The starting design is a 70-residue helical minibinder that lays its first two helices against a largely helical face of its target, a DUF4844 domain-containing protein from Shewanella.

Starting design: MSEPAKKLGKLYQEAEVLAAEHPYNKEYLDSVIEEIVYIYSEHRNEPEVLEKNVAYVEEVLKEFKEKVSQ

Target: MHLRYLWFVVLMYLLTSCSFGEEQVLKMNDQVVTKLEVLLAEKKFIEDPVIMYPGAPDDATRISAEVIVNDLTSRILLGIVENPTKDFVLSQFKLTIGQFGSFDSEDADRALRYMERIMDILGIKSSDDLFNEWRYGFEPAENTNKSLN

Backbone model:
Amino acid sequence: MHLRYLWFVVLMYLLTSCSFGEEQVLKMNDQVVTKLEVLLAEKKFIEDPVIMYPGAPDDATRISAEVIVNDLTSRILLGIVENPTKDFVLSQFKLTIGQFGSFDSEDADRALRYMERIMDILGIKSSDDLFNEWRYGFEPAENTNKSLN
Amino acid sequence: MSEPAKKLGKLYQEAEVLAAEHPYNKEYLDSVIEEIVYIYSEHRNEPEVLEKNVAYVEEVLKEFKEKVSQ
Repeated sequence: MHLRYLWFVVLMYLLTSCSFGEEQVLKMNDQVVTKLEVLLAEKKFIEDPVIMYPGAPDDATRISAEVIVNDLTSRILLGIVENPTKDFVLSQFKLTIGQFGSFDSEDADRALRYMERIMDILGIKSSDDLFNEWRYGFEPAENTNKSLN
Repeated sequence: MSEPAKKLGKLYQEAEVLAAEHPYNKEYLDSVIEEIVYIYSEHRNEPEVLEKNVAYVEEVLKEFKEKVSQ
């Protein structure tokens, strides 16, 4: 039955990540790479009145937070050319976001704004709830069967 | 991105694939990946230094592959 191959397309997407290339493949060009390199070189976690960010509380905290975002940006630059996919980028965000658990919420939210800028540079439209779950503390996944209770 | 940085990106991806293929060696391969990221962070604007480090990482991964294929 031909309806079964439609099910197959959905199932393959869920089970094997049988990539539809174009849906998960990001458009890479020299401008994208240059914008990421510009982000990598910027001094980070300084005061930014456009977003009402007061800057990190001291220079040690600023440097620690900057190193985390720079490491993320470097991992993306190294991996994105050979693996230009949304899944790759979100996997790096997931590894990084937890490192801000010990930071003040303003600094952690600033880190998410850098990740949003990476998404904008790469044309990624959605974090698939990753940022919302982190921003608002804990929000149940779509399948709320957490064993906490 | 310089040519040696592109080579380093290919080695980064290779190390990630090896880490997935060799779960017993994952801790070691993750340390190689961290070193690749550090090399890029420190030397991305120094192509001559990057090229030497590319050669180093190539040898590290070659030796790993030889060891696991014994």

The binder's L8, Y12, V37 and Y40 gather around target L78. Around that center, binder M1 rests on target L77, K10 on target E82, and R44 on target L40. None of these binders has been made or assayed, so every structure and binding effect is a computed prediction. Each step mutates the running best, initially the starting design, and its mutations are carried forward only if predicted binding is improved.

## Step 1

Problem: What follows from M to H at position 1 and Q to E at position 13?

Solution: Predicted binding is greatly reduced, with no reliable placement of the binder. M1 had lain against target L77, while Q13 only grazed target E82 and N83. Losing a greasy contact or bringing two acids together could each be responsible.

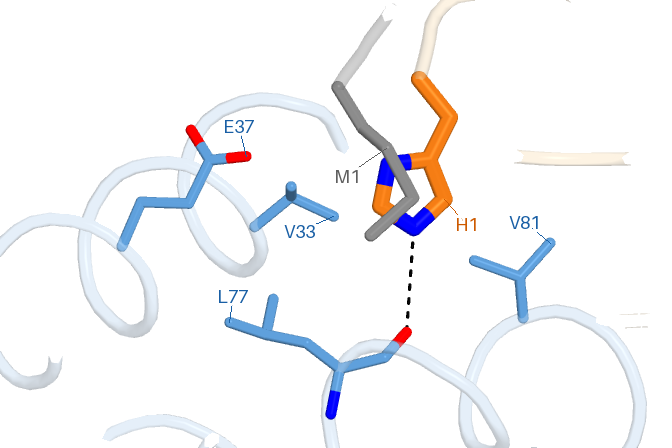
M to H at position 1, with the old side chain gray, the new one orange, and target V33, E37, L77 and V81 blue. Only one of the repeated predictions is pictured each time, with dashes for its possible hydrogen bonds; the description keeps to bonds found in a majority of the models.

## Step 2

Problem: How does the design fare with M to G at position 1 and Y to A at position 40, in helix 2?

Solution: Predicted binding is sharply reduced, and the docking becomes uncertain. Both original residues touch target L77, and Y40 also covers target S74 and L78. Glycine and alanine probably leave too little side chain to cover the leucines.

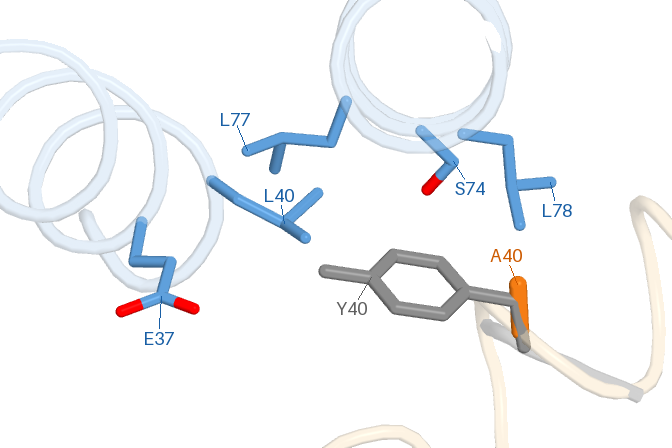
Y to A at position 40, overlaid on the earlier pose, with target S74, L77 and L78.

## Step 3

Problem: What does R to K at position 44, in a loop, do?

Solution: It greatly reduces predicted binding. Arginine had leaned on target L40, and with lysine no dependable complex emerges. Both are positive, so arginine's longer reach or flat guanidinium group seems to matter beyond its charge.

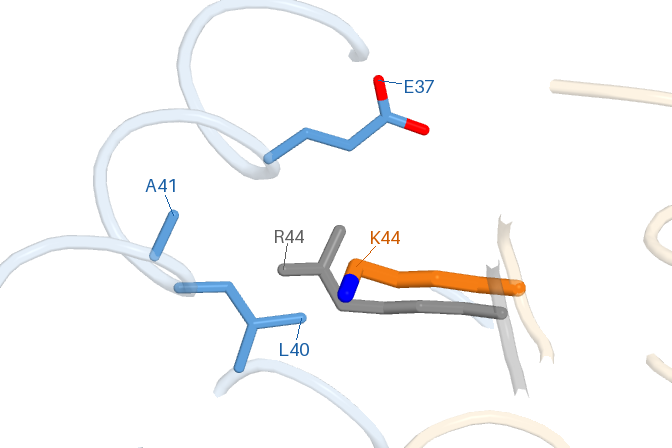
R to K at position 44, near target E37, L40 and A41.

## Step 4

Problem: What comes of Y to K at position 12, in helix 1, and F to Y at position 64, in helix 3?

Solution: Predicted binding is much reduced, leaving the binder's position unresolved. Y12 had covered target L78, G79 and F88, a nonpolar patch that plausibly disfavors a charge. F64 had no lasting target contact, but its mutation could disturb the binder's own fold.

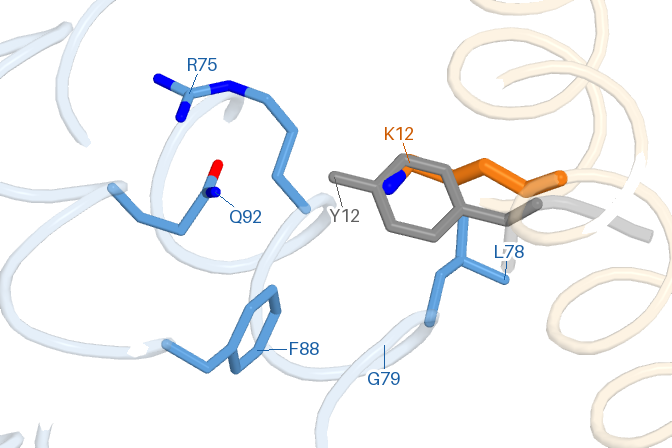
Y to K at position 12, facing target L78, G79 and F88.

## Step 5

Problem: What is the effect of A to G at position 5, in helix 1, and S to T at position 41, in helix 2?

Solution: Predicted binding is greatly improved, and both mutations enter the running best. S41 only brushed target S74, whereas T41 hydrogen-bonds to it, and binder Y40 gains a hydrogen bond to target E37. Position 5 skims target L78 before and after. Threonine's branch may hold its hydroxyl in place, though neither mutation is tried alone.

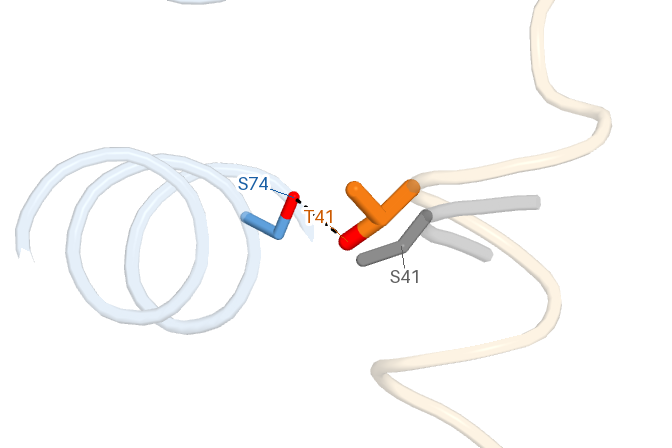
S to T at position 41, beside target S74.

## Step 6

Problem: How does Y to Q at position 40 compare with the running best?

Solution: Its predicted binding is heavily reduced, with no trustworthy pose. Tyrosine had bonded to target E37 while lying across target S74, L77 and L78. Glutamine can also hydrogen-bond, so the missing aromatic surface is the likelier cause.

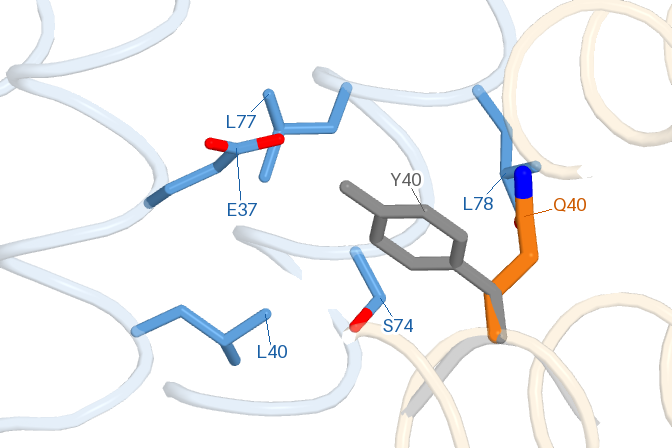
Y to Q at position 40, overlaid on the earlier pose, with target E37, S74, L77 and L78.

## Step 7

Problem: What happens with E to D at position 34 and Y to K at position 40, both in helix 2?

Solution: Again predicted binding is greatly reduced, and the binder cannot be placed with confidence. E34 had scarcely reached target R75. Suspicion falls more on the lysine, which offers the target's leucines a charge in place of a ring.

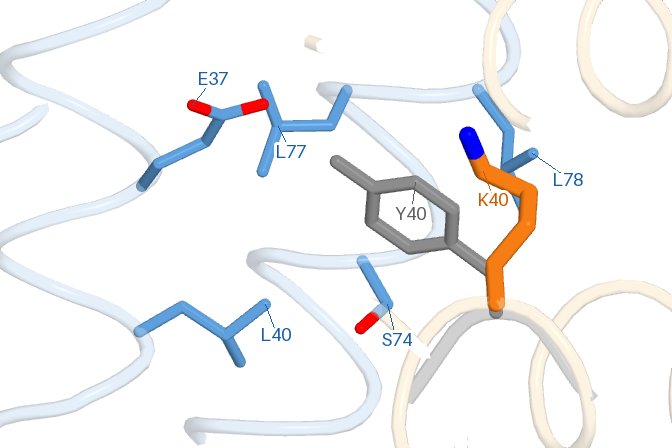
Y to K at position 40, overlaid on the earlier pose, with target E37, L77 and L78.

## Step 8

Problem: What results from L to A at position 8 and Y to I at position 12, both in helix 1?

Solution: The pair strongly reduces predicted binding. A8 hardly reaches target L78, where leucine had packed, and I12 keeps target L78 but loses G79. Binder K10, V37 and Y40 also lose their respective contacts with target E82, L78 and E37, suggesting that shrinking both side chains loosens the wider interface.

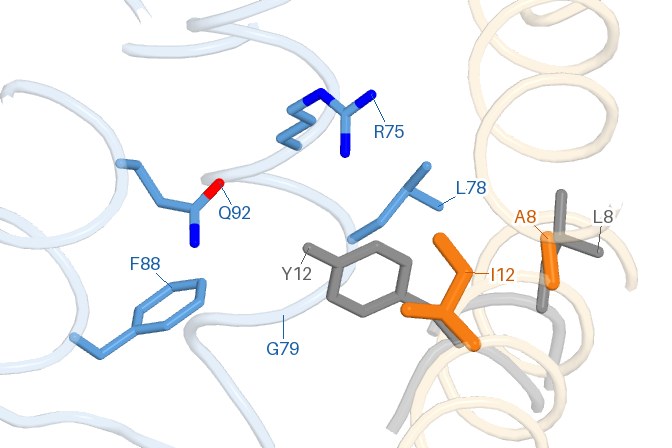
Y to I at position 12 and L to A at position 8, with target L78, G79 and F88.

## Step 9

Problem: What about L to Q at position 8 alone?

Solution: Predicted binding is essentially unchanged, so L8 stays. Glutamine makes only glancing contact with target L78, and binder Y40 loses its bond to target E37. Meanwhile, the backbone of binder M1 bonds to that glutamate and Y12 meets target F88, which may compensate.

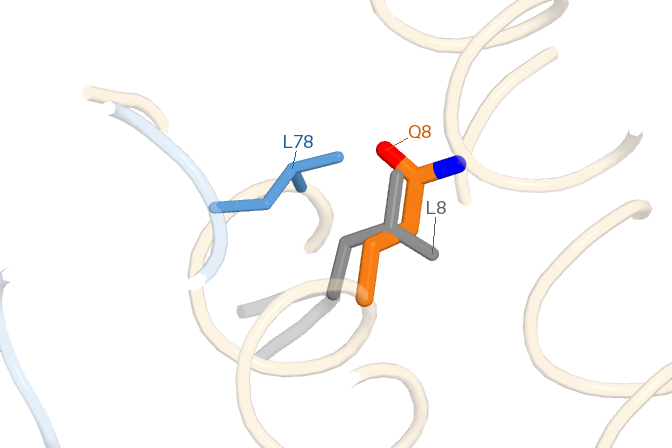
L to Q at position 8, next to target L78.

## Step 10

Problem: Where do Y to R at position 12 and I to Y at position 36, in helix 2, lead?

Solution: They lead to greatly reduced predicted binding and no settled arrangement. Both old residues had pressed on target L78, with Y12 also over target G79. A charge on that patch, crowding by the new ring, or both could explain it.

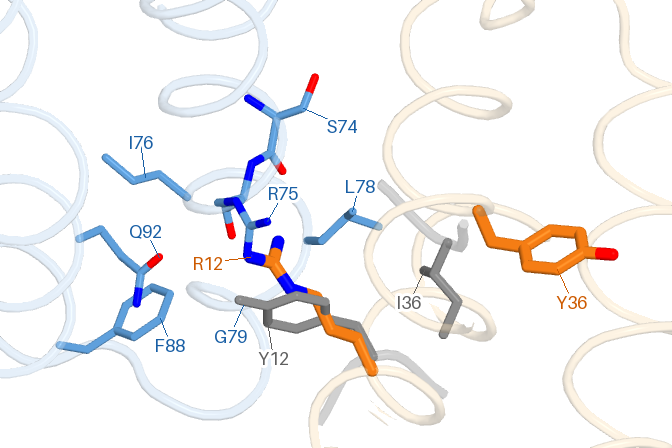
Y to R at position 12 and I to Y at position 36, overlaid on the earlier pose, with target R75, L78 and G79.

## Step 11

Problem: How do S to Y at position 31, in helix 2, and R to K at position 44 fare?

Solution: Predicted binding is reduced by a wide margin. Neither residue at position 31 steadily touches the target. K44 still rests on target L40, but binder L8 and K10 lose their packing on target L78 and E82. Step 3 makes lysine the likelier cause, although its own contact does not show why.

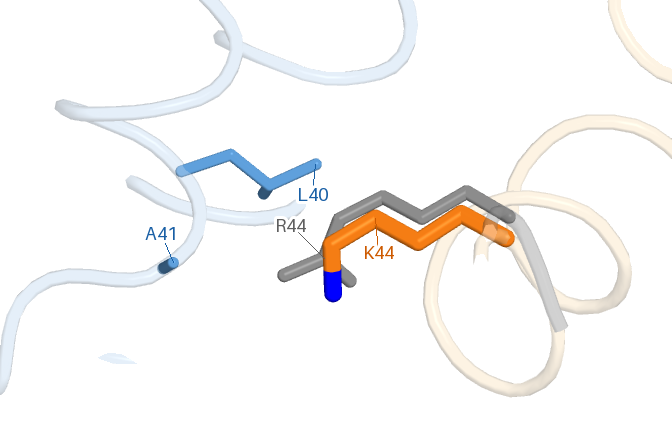
R to K at position 44, beside target L40 and A41.

## Step 12

Problem: What do K to H at position 10 and Y to T at position 12 do to the design?

Solution: They leave predicted binding about unchanged and are not kept. T12 loses target G79 and only grazes L78, from which binder L8 also loosens. However, H10 adds a hydrogen bond to its packing on target E82, and binder Q13 bonds to target N83. Polar gains may offset the lost packing.

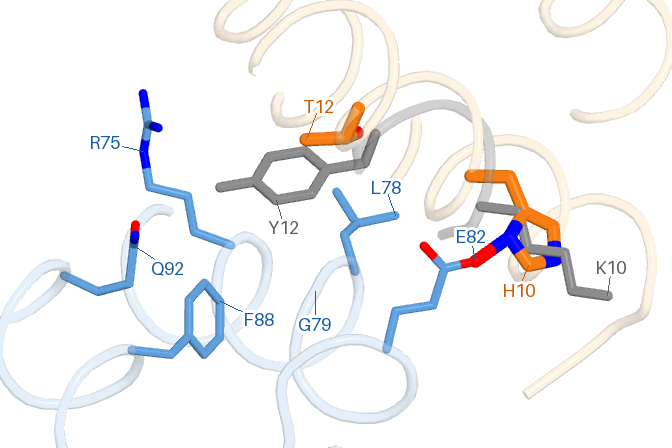
Y to T at position 12 and K to H at position 10, with target L78, G79 and E82.

## Step 13

Problem: What is the outcome of E to Y at position 42, in helix 2?

Solution: Predicted binding is improved, and Y42 joins the running best. Neither the acid nor the aromatic ring holds a steady contact with the target, so the contacts do not explain the gain.

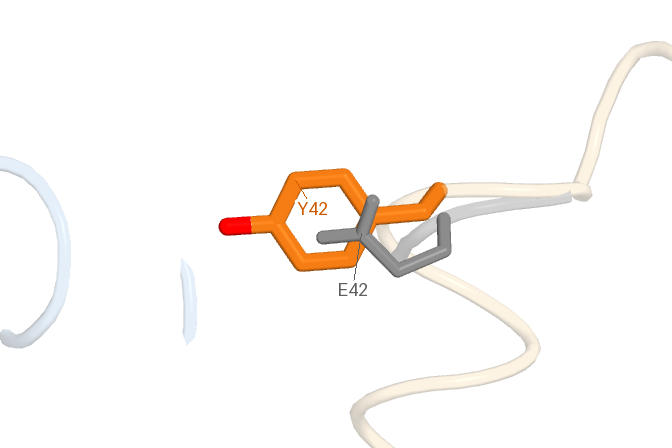
E to Y at position 42, with no target residue near enough to draw.

## Step 14

Problem: How does M to I at position 1, in the opening loop, perform?

Solution: Predicted binding is reduced. Methionine lies on target L77, whereas isoleucine meets target V33 instead. Both are hydrophobic, so methionine's flexible, unbranched chain may simply fit this spot better.

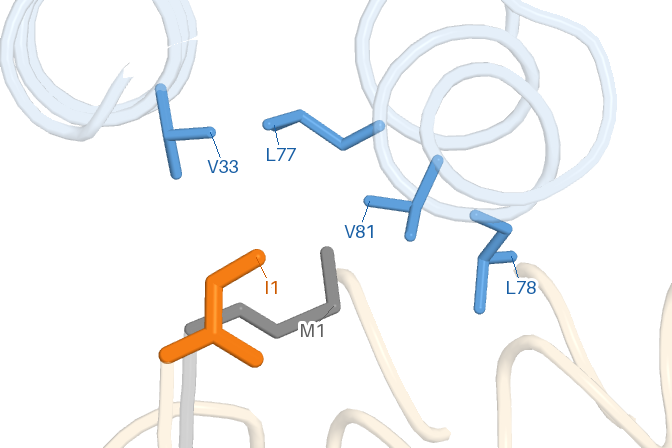
M to I at position 1, among target V33, L77, L78 and V81.

## Step 15

Problem: What follows from V to Y at position 37, in helix 2?

Solution: Predicted binding is steeply reduced, and no convincing pose remains. Valine had nestled against target D71, R75 and L78. A spot so close to the target helix probably lacks room for tyrosine's ring.

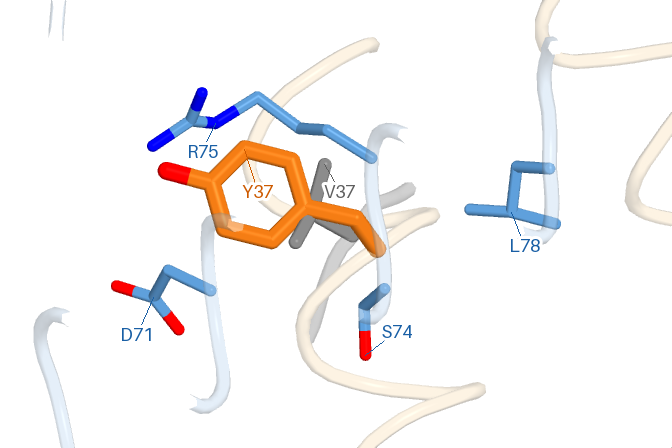
V to Y at position 37, against target D71, S74, R75 and L78.

## Step 16

Problem: What happens with I to L at position 33 and I to V at position 36, both in helix 2?

Solution: Together they reduce predicted binding. Position 33 gives up a faint contact with target R75, while V36 still meets target L78. Binder Y12 loses target G79 and V37 loses target L78, so these modest changes of shape may shift neighboring side chains.

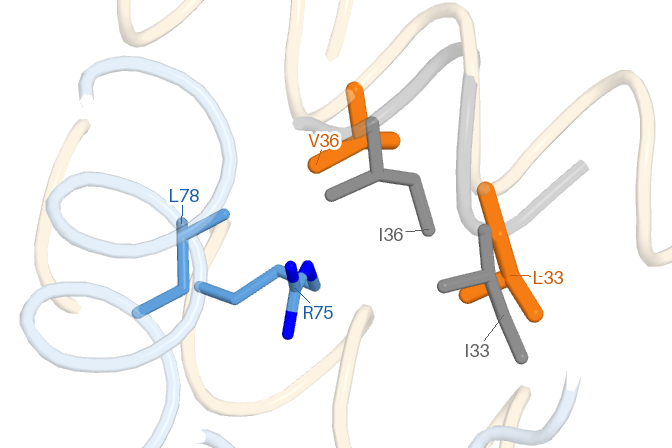
I to V at position 36 and I to L at position 33, with target R75 and L78.

## Step 17

Problem: What comes of Y to F at position 12 and Q to H at position 13?

Solution: Predicted binding is improved, and both are carried forward. F12 keeps target L78 and G79 and adds target R75 and F88, while H13 lies against target E82 where glutamine had no stable partner. The hydrogen bond to target E37 passes from binder Y40 to the M1 backbone. Shedding the hydroxyl may seat the ring better in its nonpolar patch, but histidine could share the credit.

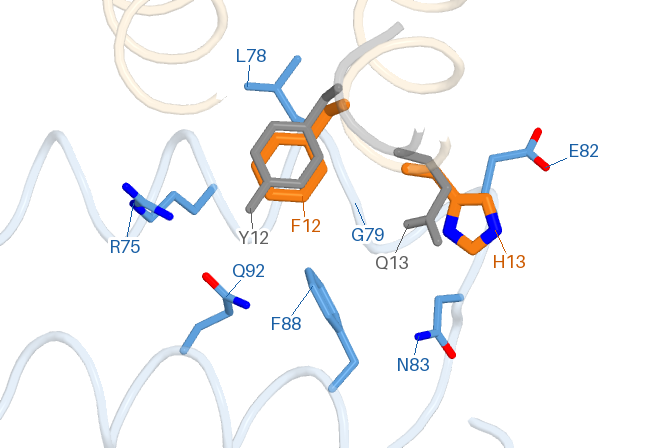
Y to F at position 12 and Q to H at position 13, with target R75, L78, G79, E82 and F88.

## Step 18

Problem: What is the effect of K to R at position 10 and Y to E at position 24, in a loop?

Solution: Predicted binding is roughly unchanged, and the running best stands. Arginine rests on target E82 as lysine did, consistent with either base suiting that acid, and position 24 makes no steady target contact either way. Binder M1 picks up target V81, while the bond to target E37 returns to Y40.

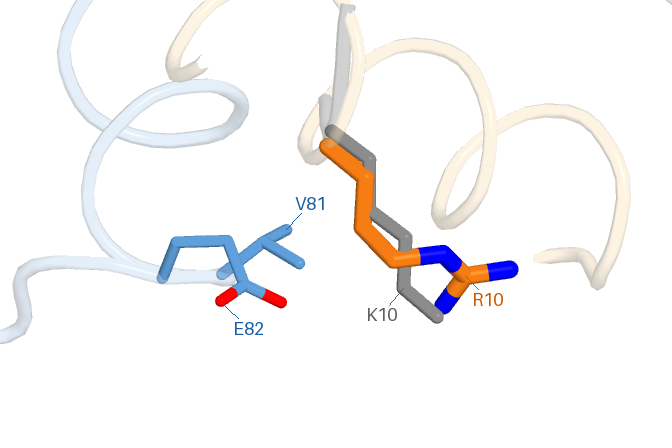
K to R at position 10, near target V81 and E82.

## Step 19

Problem: How does the design respond to L to N at position 8 and F to W at position 12?

Solution: Its predicted binding is greatly reduced, and its placement becomes unreliable. L8 had only skimmed target L78, but F12 had fitted among target R75, L78, G79 and F88. Tryptophan may be too bulky there, and asparagine, a poor helix former, may also weaken helix 1.

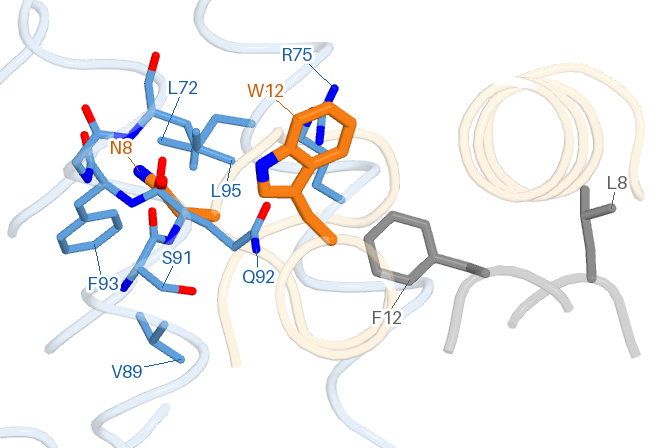
F to W at position 12 and L to N at position 8, overlaid on the earlier pose, with target residues including R75, V89 and Q92.

## The final design

The overall best is the design from step 17: MSEPGKKLGKLFHEAEVLAAEHPYNKEYLDSVIEEIVYIYTYHRNEPEVLEKNVAYVEEVLKEFKEKVSQ

It carries G5, F12, H13, T41 and Y42. Its modelled interface is confident, and its predicted binding is greatly improved over the start.

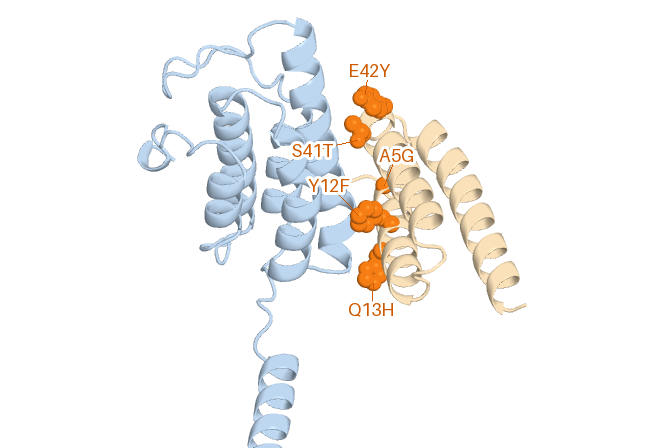
The final complex, with the target pale blue, the binder pale orange, and side chains that differ from the start as orange spheres.

The predictions favor a binder that surrounds target L78 with well-fitted nonpolar side chains: tyrosine at position 40, also spanning target L40, S74 and L77, a compact valine at 37, and isoleucine at 36. At position 12 they favor phenylalanine, at least alongside H13, although threonine is tolerated together with H10.

Around this core, they favor methionine at position 1 on target L77, threonine at 41 bonding to target S74, and arginine at 44 on target L40. Target E82 accepts lysine, arginine or histidine at position 10 in the combinations tried, and binder E16 bonds to target Q92. Position 8 tolerates glutamine, and Y42 helps for reasons the contacts leave open.

The clearest things to avoid, by these predictions, are losing the ring at position 40, a bulky residue at 37, lysine at 44 and isoleucine at 1. A positive charge or tryptophan at 12 also looks unfavorable, though that evidence comes only from paired mutations.